Designing a nanobody against ribosome-binding factor A

The target is ribosome-binding factor A from an unclassified Chloroflexota bacterium, a protein that helps the small ribosomal subunit mature. The site spans several strands and their neighboring loops and helices, and is rich in arginine.

Target sequence: MATTRRQKRIGELLKEELGILLLREARDPRLVGVTVTEVEISPDLGHARVFISLIGDEAERAGALEALDHASGFLRRQLAGRLDLRRVPRLSFHFDESMERGQRILSILHQIEQAHEDEET

Starting nanobody: QVKLEESGGGLVQAGGSLRLSCAASGSTISNYRMGWFRQAPGKEREFVADIPPDGDGAYYADSVKGRFTIYRDNYKNTVYLQMNSLKPEDTAVYYCNADDEDNNEEYWGQGTQVTVSS

Modelled complex:
Amino acid sequence: MATTRRQKRIGELLKEELGILLLREARDPRLVGVTVTEVEISPDLGHARVFISLIGDEAERAGALEALDHASGFLRRQLAGRLDLRRVPRLSFHFDESMERGQRILSILHQIEQAHEDEET
Amino acid sequence: QVKLEESGGGLVQAGGSLRLSCAASGSTISNYRMGWFRQAPGKEREFVADIPPDGDGAYYADSVKGRFTIYRDNYKNTVYLQMNSLKPEDTAVYYCNADDEDNNEEYWGQGTQVTVSS
Repeated sequence: MATTRRQKRIGELLKEELGILLLREARDPRLVGVTVTEVEISPDLGHARVFISLIGDEAERAGALEALDHASGFLRRQLAGRLDLRRVPRLSFHFDESMERGQRILSILHQIEQAHEDEET
Repeated sequence: QVKLEESGGGLVQAGGSLRLSCAASGSTISNYRMGWFRQAPGKEREFVADIPPDGDGAYYADSVKGRFTIYRDNYKNTVYLQMNSLKPEDTAVYYCNADDEDNNEEYWGQGTQVTVSS
């Protein structure tokens, strides 16, 4: 329970800070328009899987991942300074390939949940 | 600088097993988080597993949990990936990765092909 809460807190913090850093580092044209959609962190807090989205073809998506991998060390150093962390988790970057399918499912679920929310005190 | 060399890939039938090895040279891996990633043709590279420097708390992608086991032998300067119950969707080039958590630097191997036939 405590580890899960800490994982969630660190993941949300990383998502927010990475979003800010990517906006500042958009000098590489391949990173323009890249959005961080989710950060999943390992139980030992040593590895953060960063999920991203970008509207583009296969080559543009591959280029974005290459640019992120090249920037990984820089991003970790910036995060260490901002978050006062002794050890920043290793970052790995992944496209949210199921995002469109998941968004459709979530949209349907949210419509059902919204229809029921009006019944709550 | 650490250099990583993968081995143990090959062709295997579905349901079979393979063990990948990643031998490191140039530096000891005792302080590195070691891991495996894979990339299938036409797909982005995906995380498979990694293991902290002390070996406690191996971390797996959901798609391989229960089938794959990562372990390290710091004396041999090598990390392993035992792959059991292999499926055709496990077909990919598997890359070894070393991450120096203290210096925020990472290193990659050249990859080894794993092909799982049905």

Every structure and outcome here is computed; nothing has been measured. Residues are numbered sequentially along each chain, not by an antibody convention, and all substitutions are in the binder.

At the start, the binder's third loop, CDR3, faces target Arg76, Arg87 and Arg90. Arg33 in CDR1 pairs with target Asp44, while Asp50 and Tyr59 in CDR2 lie against target His47. The binder's framework also touches the target, through Phe37, Glu44, Arg45 and Phe47. Each design is made from, and compared with, the best design so far.

1. Serine in place of Tyr59, tyrosine in place of Asp99, tryptophan in place of Glu101 and asparagine in place of Asp102 are computed to be strongly unfavorable. No reliable binding pose emerges. Salt bridges to target Arg76 and Arg87 are given up along with the ring covering target Ser42 and Pro43, so no single loss can be blamed.

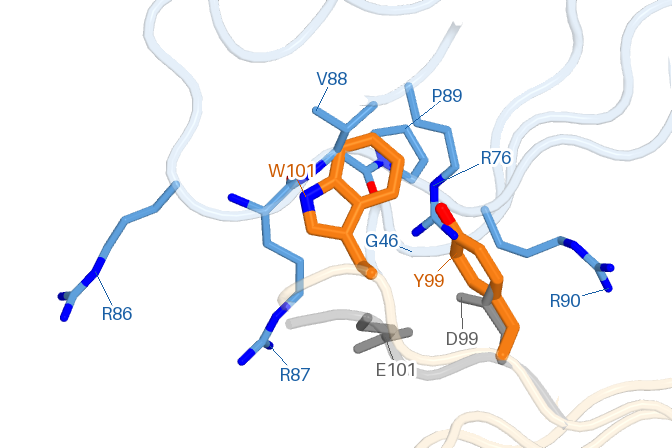
Tryptophan replacing Glu101 and tyrosine replacing Asp99, with old side chains gray, new ones orange, and target residues, including Arg76, Arg87 and Arg90, blue. The close-ups each come from a single predicted structure, whose polar contacts are dashed; a bond that most other predictions lack is treated as absent in the text.

2. With valine in place of Pro52, glutamate in place of Asp99, phenylalanine in place of Asp100 and aspartate in place of Glu101, the design is computed to be highly unfavorable. Its placement becomes uncertain. The acids facing target Arg76 and Arg87 keep their charge but change length, so reach may matter, although the other substitutions could reshape the loops.

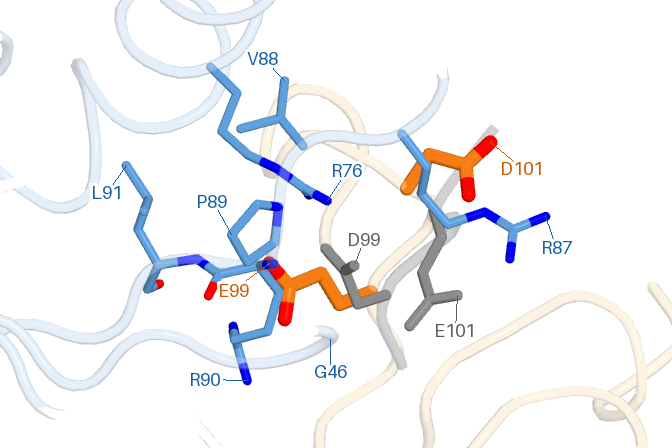
Glutamate replacing Asp99 and aspartate replacing Glu101, with target Arg76, Arg87 and Arg90.

3. Asparagine in place of Tyr59, glycine in place of Asn97, histidine in place of Glu101 and lysine in place of Asn104 are computed to be very unfavorable. The complex is no longer well defined. Asn97 and Asn104 supply hydrogen bonds to target Arg90 and Arg76, respectively; glycine has no side chain to offer, and lysine may be repelled.

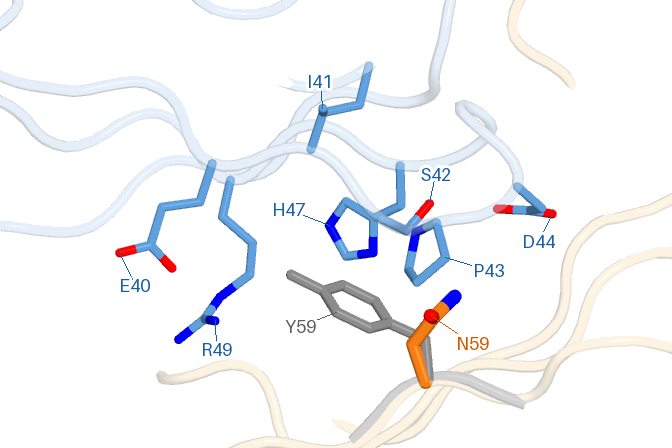
Asparagine replacing Tyr59, with target Ser42, Pro43, His47 and Arg49.

4. Combining histidine in place of Arg33, glutamine in place of Tyr59, glutamate in place of Asp99 and aspartate in place of Asn104 is computed to be strongly unfavorable. No dependable pose results. Histidine, shorter than arginine and mostly neutral, probably cannot keep the salt bridge to target Asp44, and glutamine lacks tyrosine's flat packing surface.

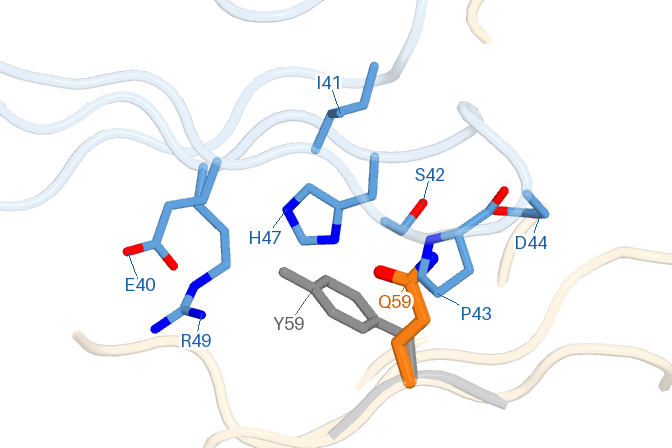
Glutamine replacing Tyr59, with target Ser42, Pro43, His47 and Arg49.

5. On its own, serine in place of Asp50 is computed to be highly unfavorable. This CDR2 aspartate rests against target His47 and hydrogen-bonds to it, and without it the binder cannot be placed reliably. Serine can also form hydrogen bonds, so the carboxylate's reach or charge seems to be what counts.

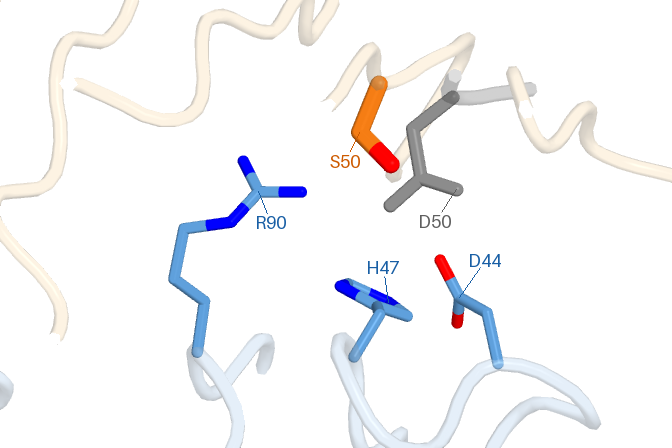
Serine replacing Asp50, with target Asp44, His47 and Arg90.

6. Glycine in place of Asp54, arginine in place of Asp56, glutamate in place of Asp102 and glycine in place of Glu105 are computed to be very unfavorable. The pose becomes doubtful, although only Asp102 has a steady partner beforehand, target Arg87. Removing negative charge may weaken attraction to this basic site, or the glycines may loosen the loops.

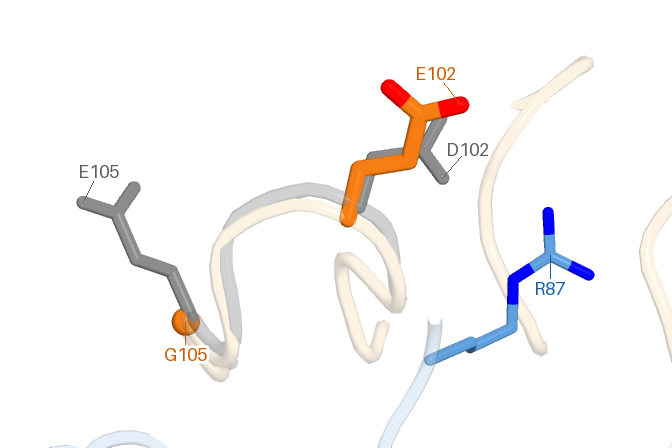
Glutamate replacing Asp102 and glycine replacing Glu105, with target Arg87.

7. A design with tyrosine in place of both Asp50 and Asp102, lysine in place of Asp99 and glycine in place of Asn104 is computed to be strongly unfavorable. It has no clear binding position. Target His47 and Arg87 lose acidic partners, and the charge that pairs with target Arg76 is reversed, probably causing repulsion.

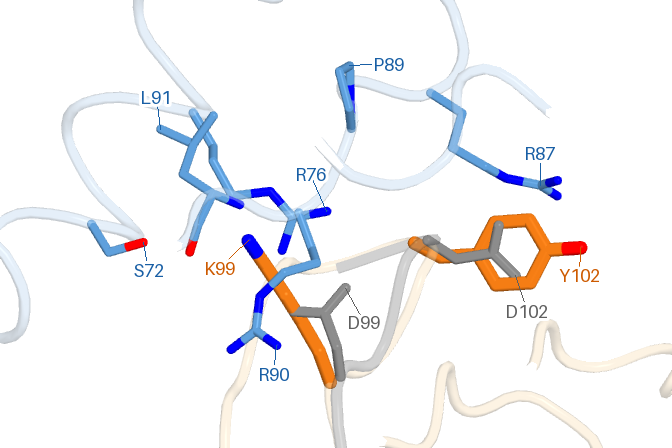
Tyrosine replacing Asp102 and lysine replacing Asp99, with target Arg76, Arg87 and Arg90.

8. Serine in place of Asp50, now with isoleucine in place of Glu101, is computed to be highly unfavorable. The pose is again unreliable. Because the serine alone has this effect, the design says little about losing the salt bridge between Glu101 and target Arg87.

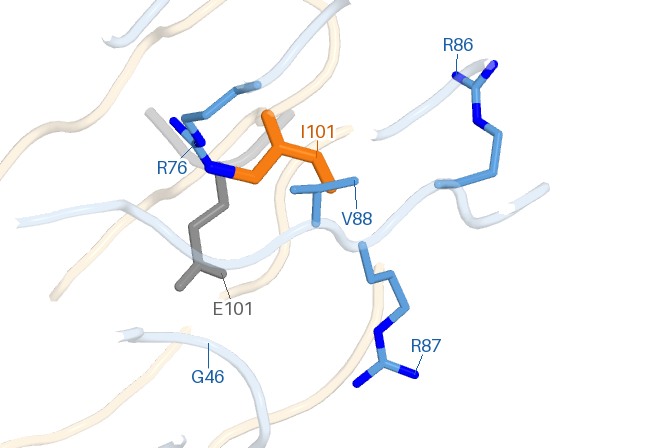
Isoleucine replacing Glu101, with target Arg76, Arg86 and Arg87.

9. Pairing glutamine in place of Asp50 with leucine in place of Glu101 is computed to be very unfavorable. No convincing complex forms. Glutamine is polar but neutral, which fits a need for charge opposite target His47, although the leucine could contribute too.

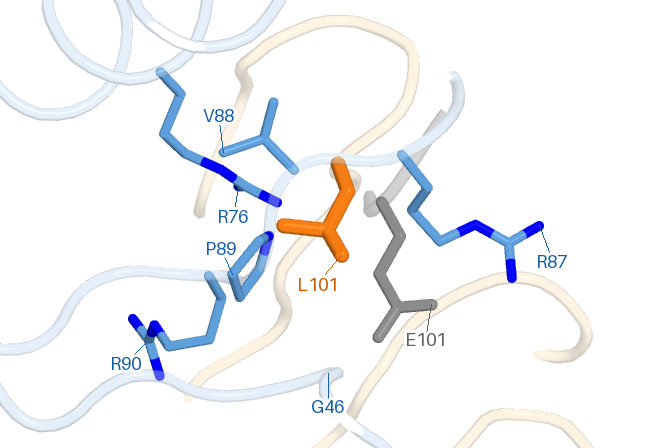
Leucine replacing Glu101, with target Arg76, Arg87 and Arg90.

10. Arginine in place of Ser30 and tyrosine in place of Asn104 are computed to be favorable, and both are carried forward. Asn104 contacts only target Arg76. Tyrosine gives up the hydrogen bond there but lies against target Arg76, Arg77 and Val88, and hydrogen-bonds to the valine's backbone. Position 30 in CDR1 makes no lasting contact before or after, so the ring's broader packing is the likelier explanation, though this design does not isolate it.

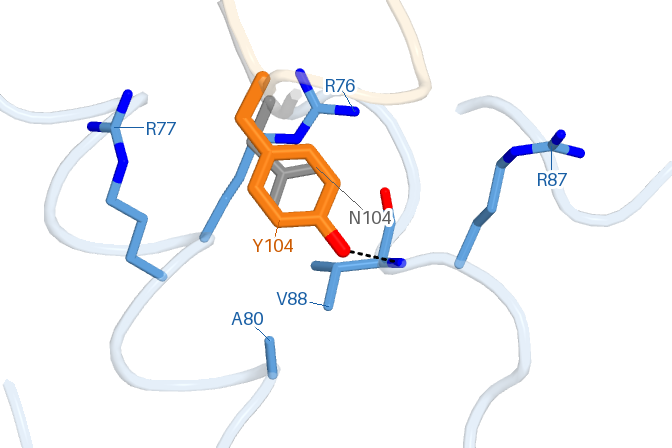
Tyrosine replacing Asn104, with target Arg76, Arg77, Ala80 and Val88.

11. Tyrosine in place of Asp50, glutamine in place of Tyr59 and tryptophan in place of both Glu105 and Glu106 are computed to be strongly unfavorable. The binder has no settled pose. Besides disturbing the CDR2 contacts around target His47, the design removes the salt bridge from Glu106 to target Arg90, and aromatic bulk apparently cannot compensate.

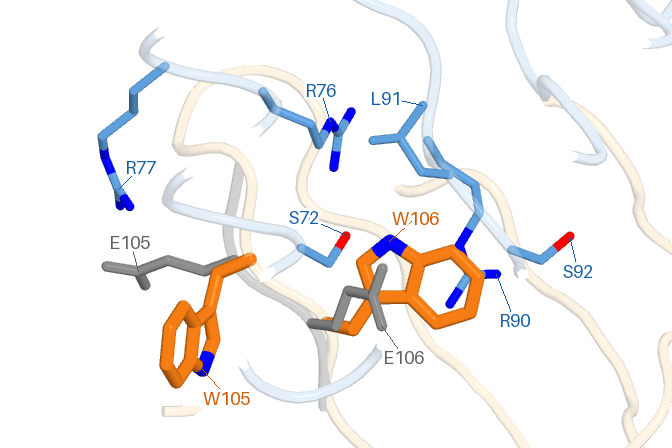
Tryptophans replacing Glu105 and Glu106, with target Arg76, Arg77 and Arg90.

12. Alanine in place of Glu101 is computed to be favorable and joins the best design so far. By this stage the glutamate rests against target Arg87 without its original salt bridge. Alanine only grazes target Arg76 and Arg87; elsewhere, binder Arg33 gains packing against target His47 and binder Tyr104 loses its backbone hydrogen bond. The contacts do not clearly explain the gain, but shedding a flexible, unpaired acid may lower the cost of forming the interface.

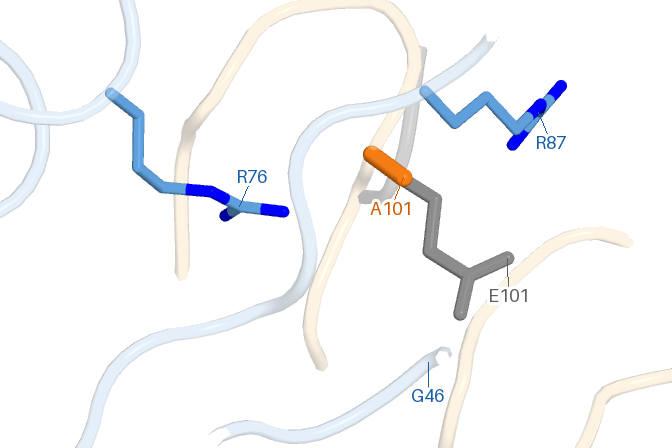
Alanine replacing Glu101, with target Gly46, Arg76 and Arg87.

13. Glutamate in place of both Asp99 and Asp102 is computed to be highly unfavorable. Glu99 forms salt bridges with target Arg76, Arg87 and Arg90, but Glu102 loses hold of target Arg87. The pose shifts: binder Phe37 leaves target Ser92, and binder Glu44 leaves target Leu65 and approaches the like-charged target Asp69. The longer acids seem to gain local pairing at the expense of the overall fit.

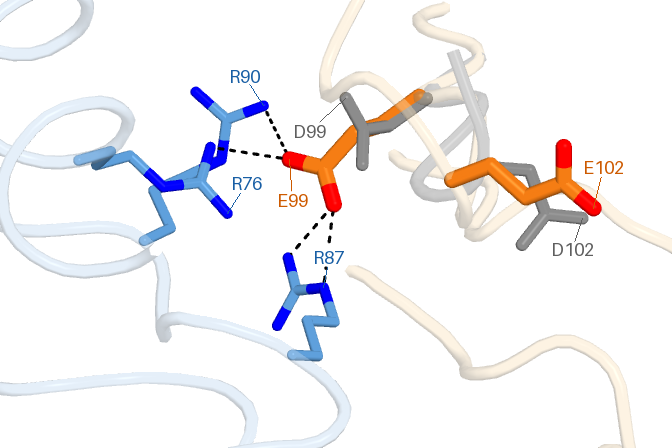
Glutamates replacing Asp99 and Asp102, with target Arg76, Arg87 and Arg90.

14. With serine in place of Arg33, glycine in place of Asp99, valine in place of Asp102 and histidine in place of Tyr104, the result is computed to be very unfavorable. No trustworthy pose remains. Neutral residues cannot keep the salt bridges to target Asp44, Arg76 and Arg87, which probably unseats CDR1 and CDR3 together.

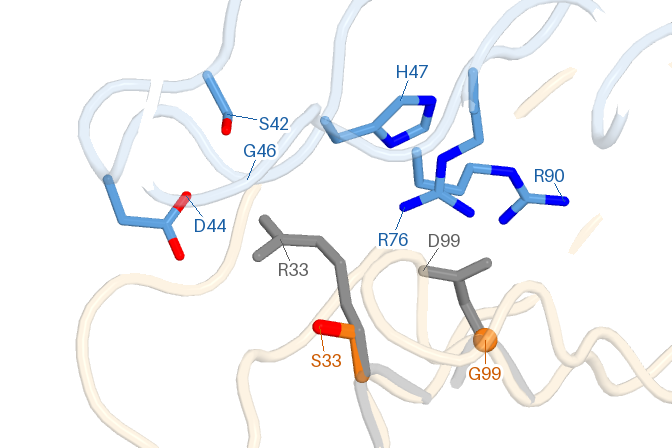
Serine replacing Arg33 and glycine replacing Asp99, with target Asp44, Arg76 and Arg90.

15. Aspartate in place of Gly55 and asparagine in place of Tyr104 are computed to be unfavorable. Position 55 in CDR2 has no steady contact either way. The tyrosine by now covers target Arg76, Arg77, Ala80 and Val88, whereas asparagine reaches only the first. That lost packing probably outweighs a new contact between binder Pro52 and target Asp44.

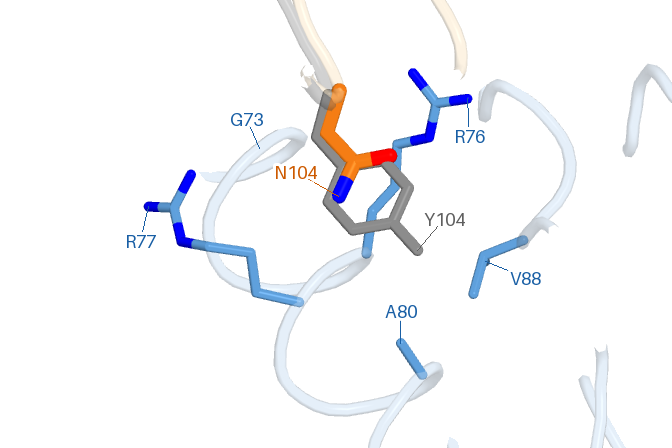
Asparagine replacing Tyr104, with target Arg76, Arg77, Ala80 and Val88.

16. Aspartate in place of both Gly55 and Asn97, tryptophan in place of Tyr59 and glutamate in place of Asn103 are computed to be favorable, and all are kept. Tryptophan retains tyrosine's contacts with target Ser42, Pro43 and Arg49, and its larger ring also covers target Glu40, Ile41 and His47. Asp97 turns a hydrogen bond with target Arg90 into a salt bridge. Glu103 only brushes target Arg77, and Asp55 has no steady partner. Elsewhere, binder Glu106 gains a salt bridge to target Arg76. Broader packing and better charge pairing may both help, but their shares cannot be separated.

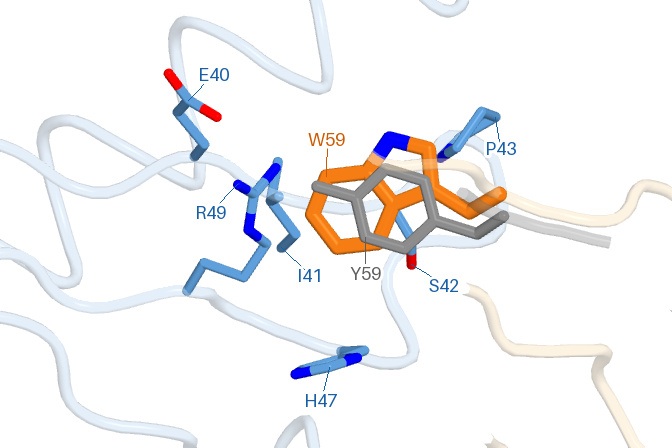
Tryptophan replacing Tyr59, with target Glu40, Ile41, Ser42, Pro43, His47 and Arg49.

17. Together, glutamate in place of Arg33 and tyrosine in place of Asp50 are computed to be strongly unfavorable. The binder's placement is uncertain. Glutamate would present a like charge to target Asp44, while tyrosine removes the carboxylate that hydrogen-bonds to target His47.

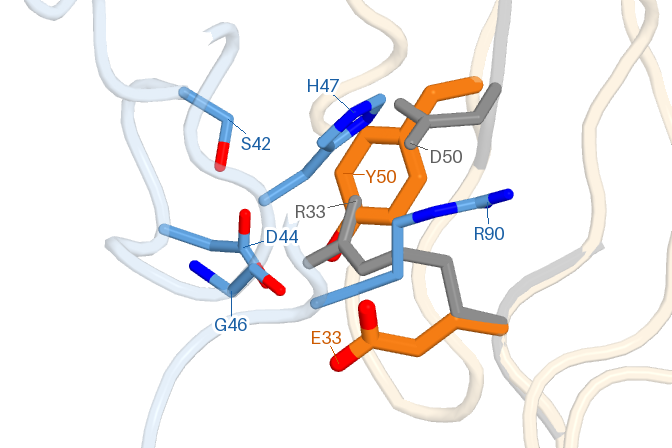
Glutamate replacing Arg33 and tyrosine replacing Asp50, with target Asp44, Gly46 and His47.

18. Lysine in place of Asp50 and arginine in place of Asp100 are computed to be highly unfavorable. Again there is no reliable pose. Asp100 only skims target Arg76, so losing the bond from Asp50 to target His47 is the more direct explanation, though either positive charge could be repelled by this site.

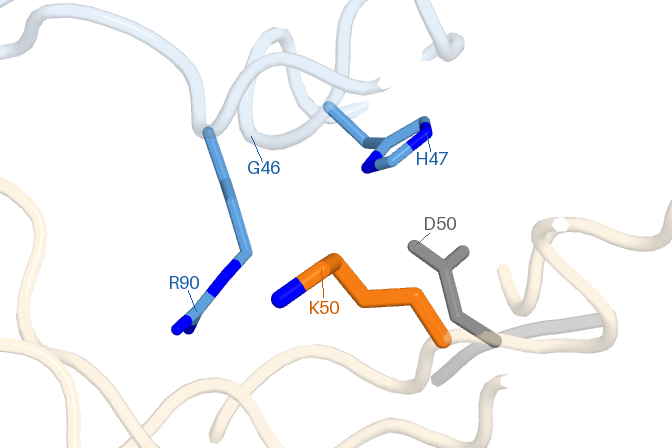
Lysine replacing Asp50, with target Gly46, His47 and Arg90.

The best design overall is design 16, which is computed to be far more favorable than the start and has a confidently predicted interface. It carries Arg30, Asp55, Trp59, Asp97, Ala101, Glu103 and Tyr104.

Final nanobody: QVKLEESGGGLVQAGGSLRLSCAASGSTIRNYRMGWFRQAPGKEREFVADIPPDDDGAWYADSVKGRFTIYRDNYKNTVYLQMNSLKPEDTAVYYCDADDADEYEEYWGQGTQVTVSS

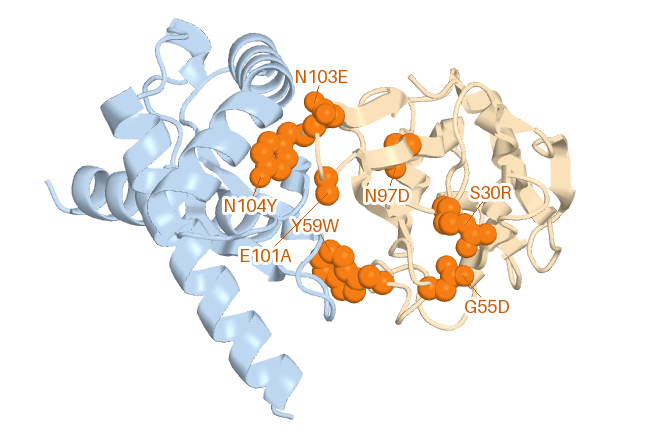
The final complex, with the target pale blue, the binder pale orange and the side chains that differ from the start as orange spheres.

Against this target, the predictions favor an acidic CDR3: Asp97 paired with target Arg90, Asp99 with target Arg76, Asp102 with target Arg87, and Glu106 between target Arg76 and Arg90. They also favor Arg33 opposite target Asp44, and Asp50 opposite target His47. Large aromatic side chains appear to suit positions 59 and 104, where they spread over several target residues, while a small alanine suits position 101.

The framework, never varied here, completes the modelled interface. Phe37 lies on target Arg90 and Ser92, Phe47 on target His47 and Arg49, and Glu44 on target Leu65 and Phe95, while Arg45 pairs with target Asp69.

The predictions argue most clearly against replacing Asp50, and against lengthening Asp99 and Asp102 together. Less directly, since the substitutions come in groups, they argue against removing Arg33, putting smaller polar residues at positions 59 and 104, and bringing positive charge toward the target's arginines.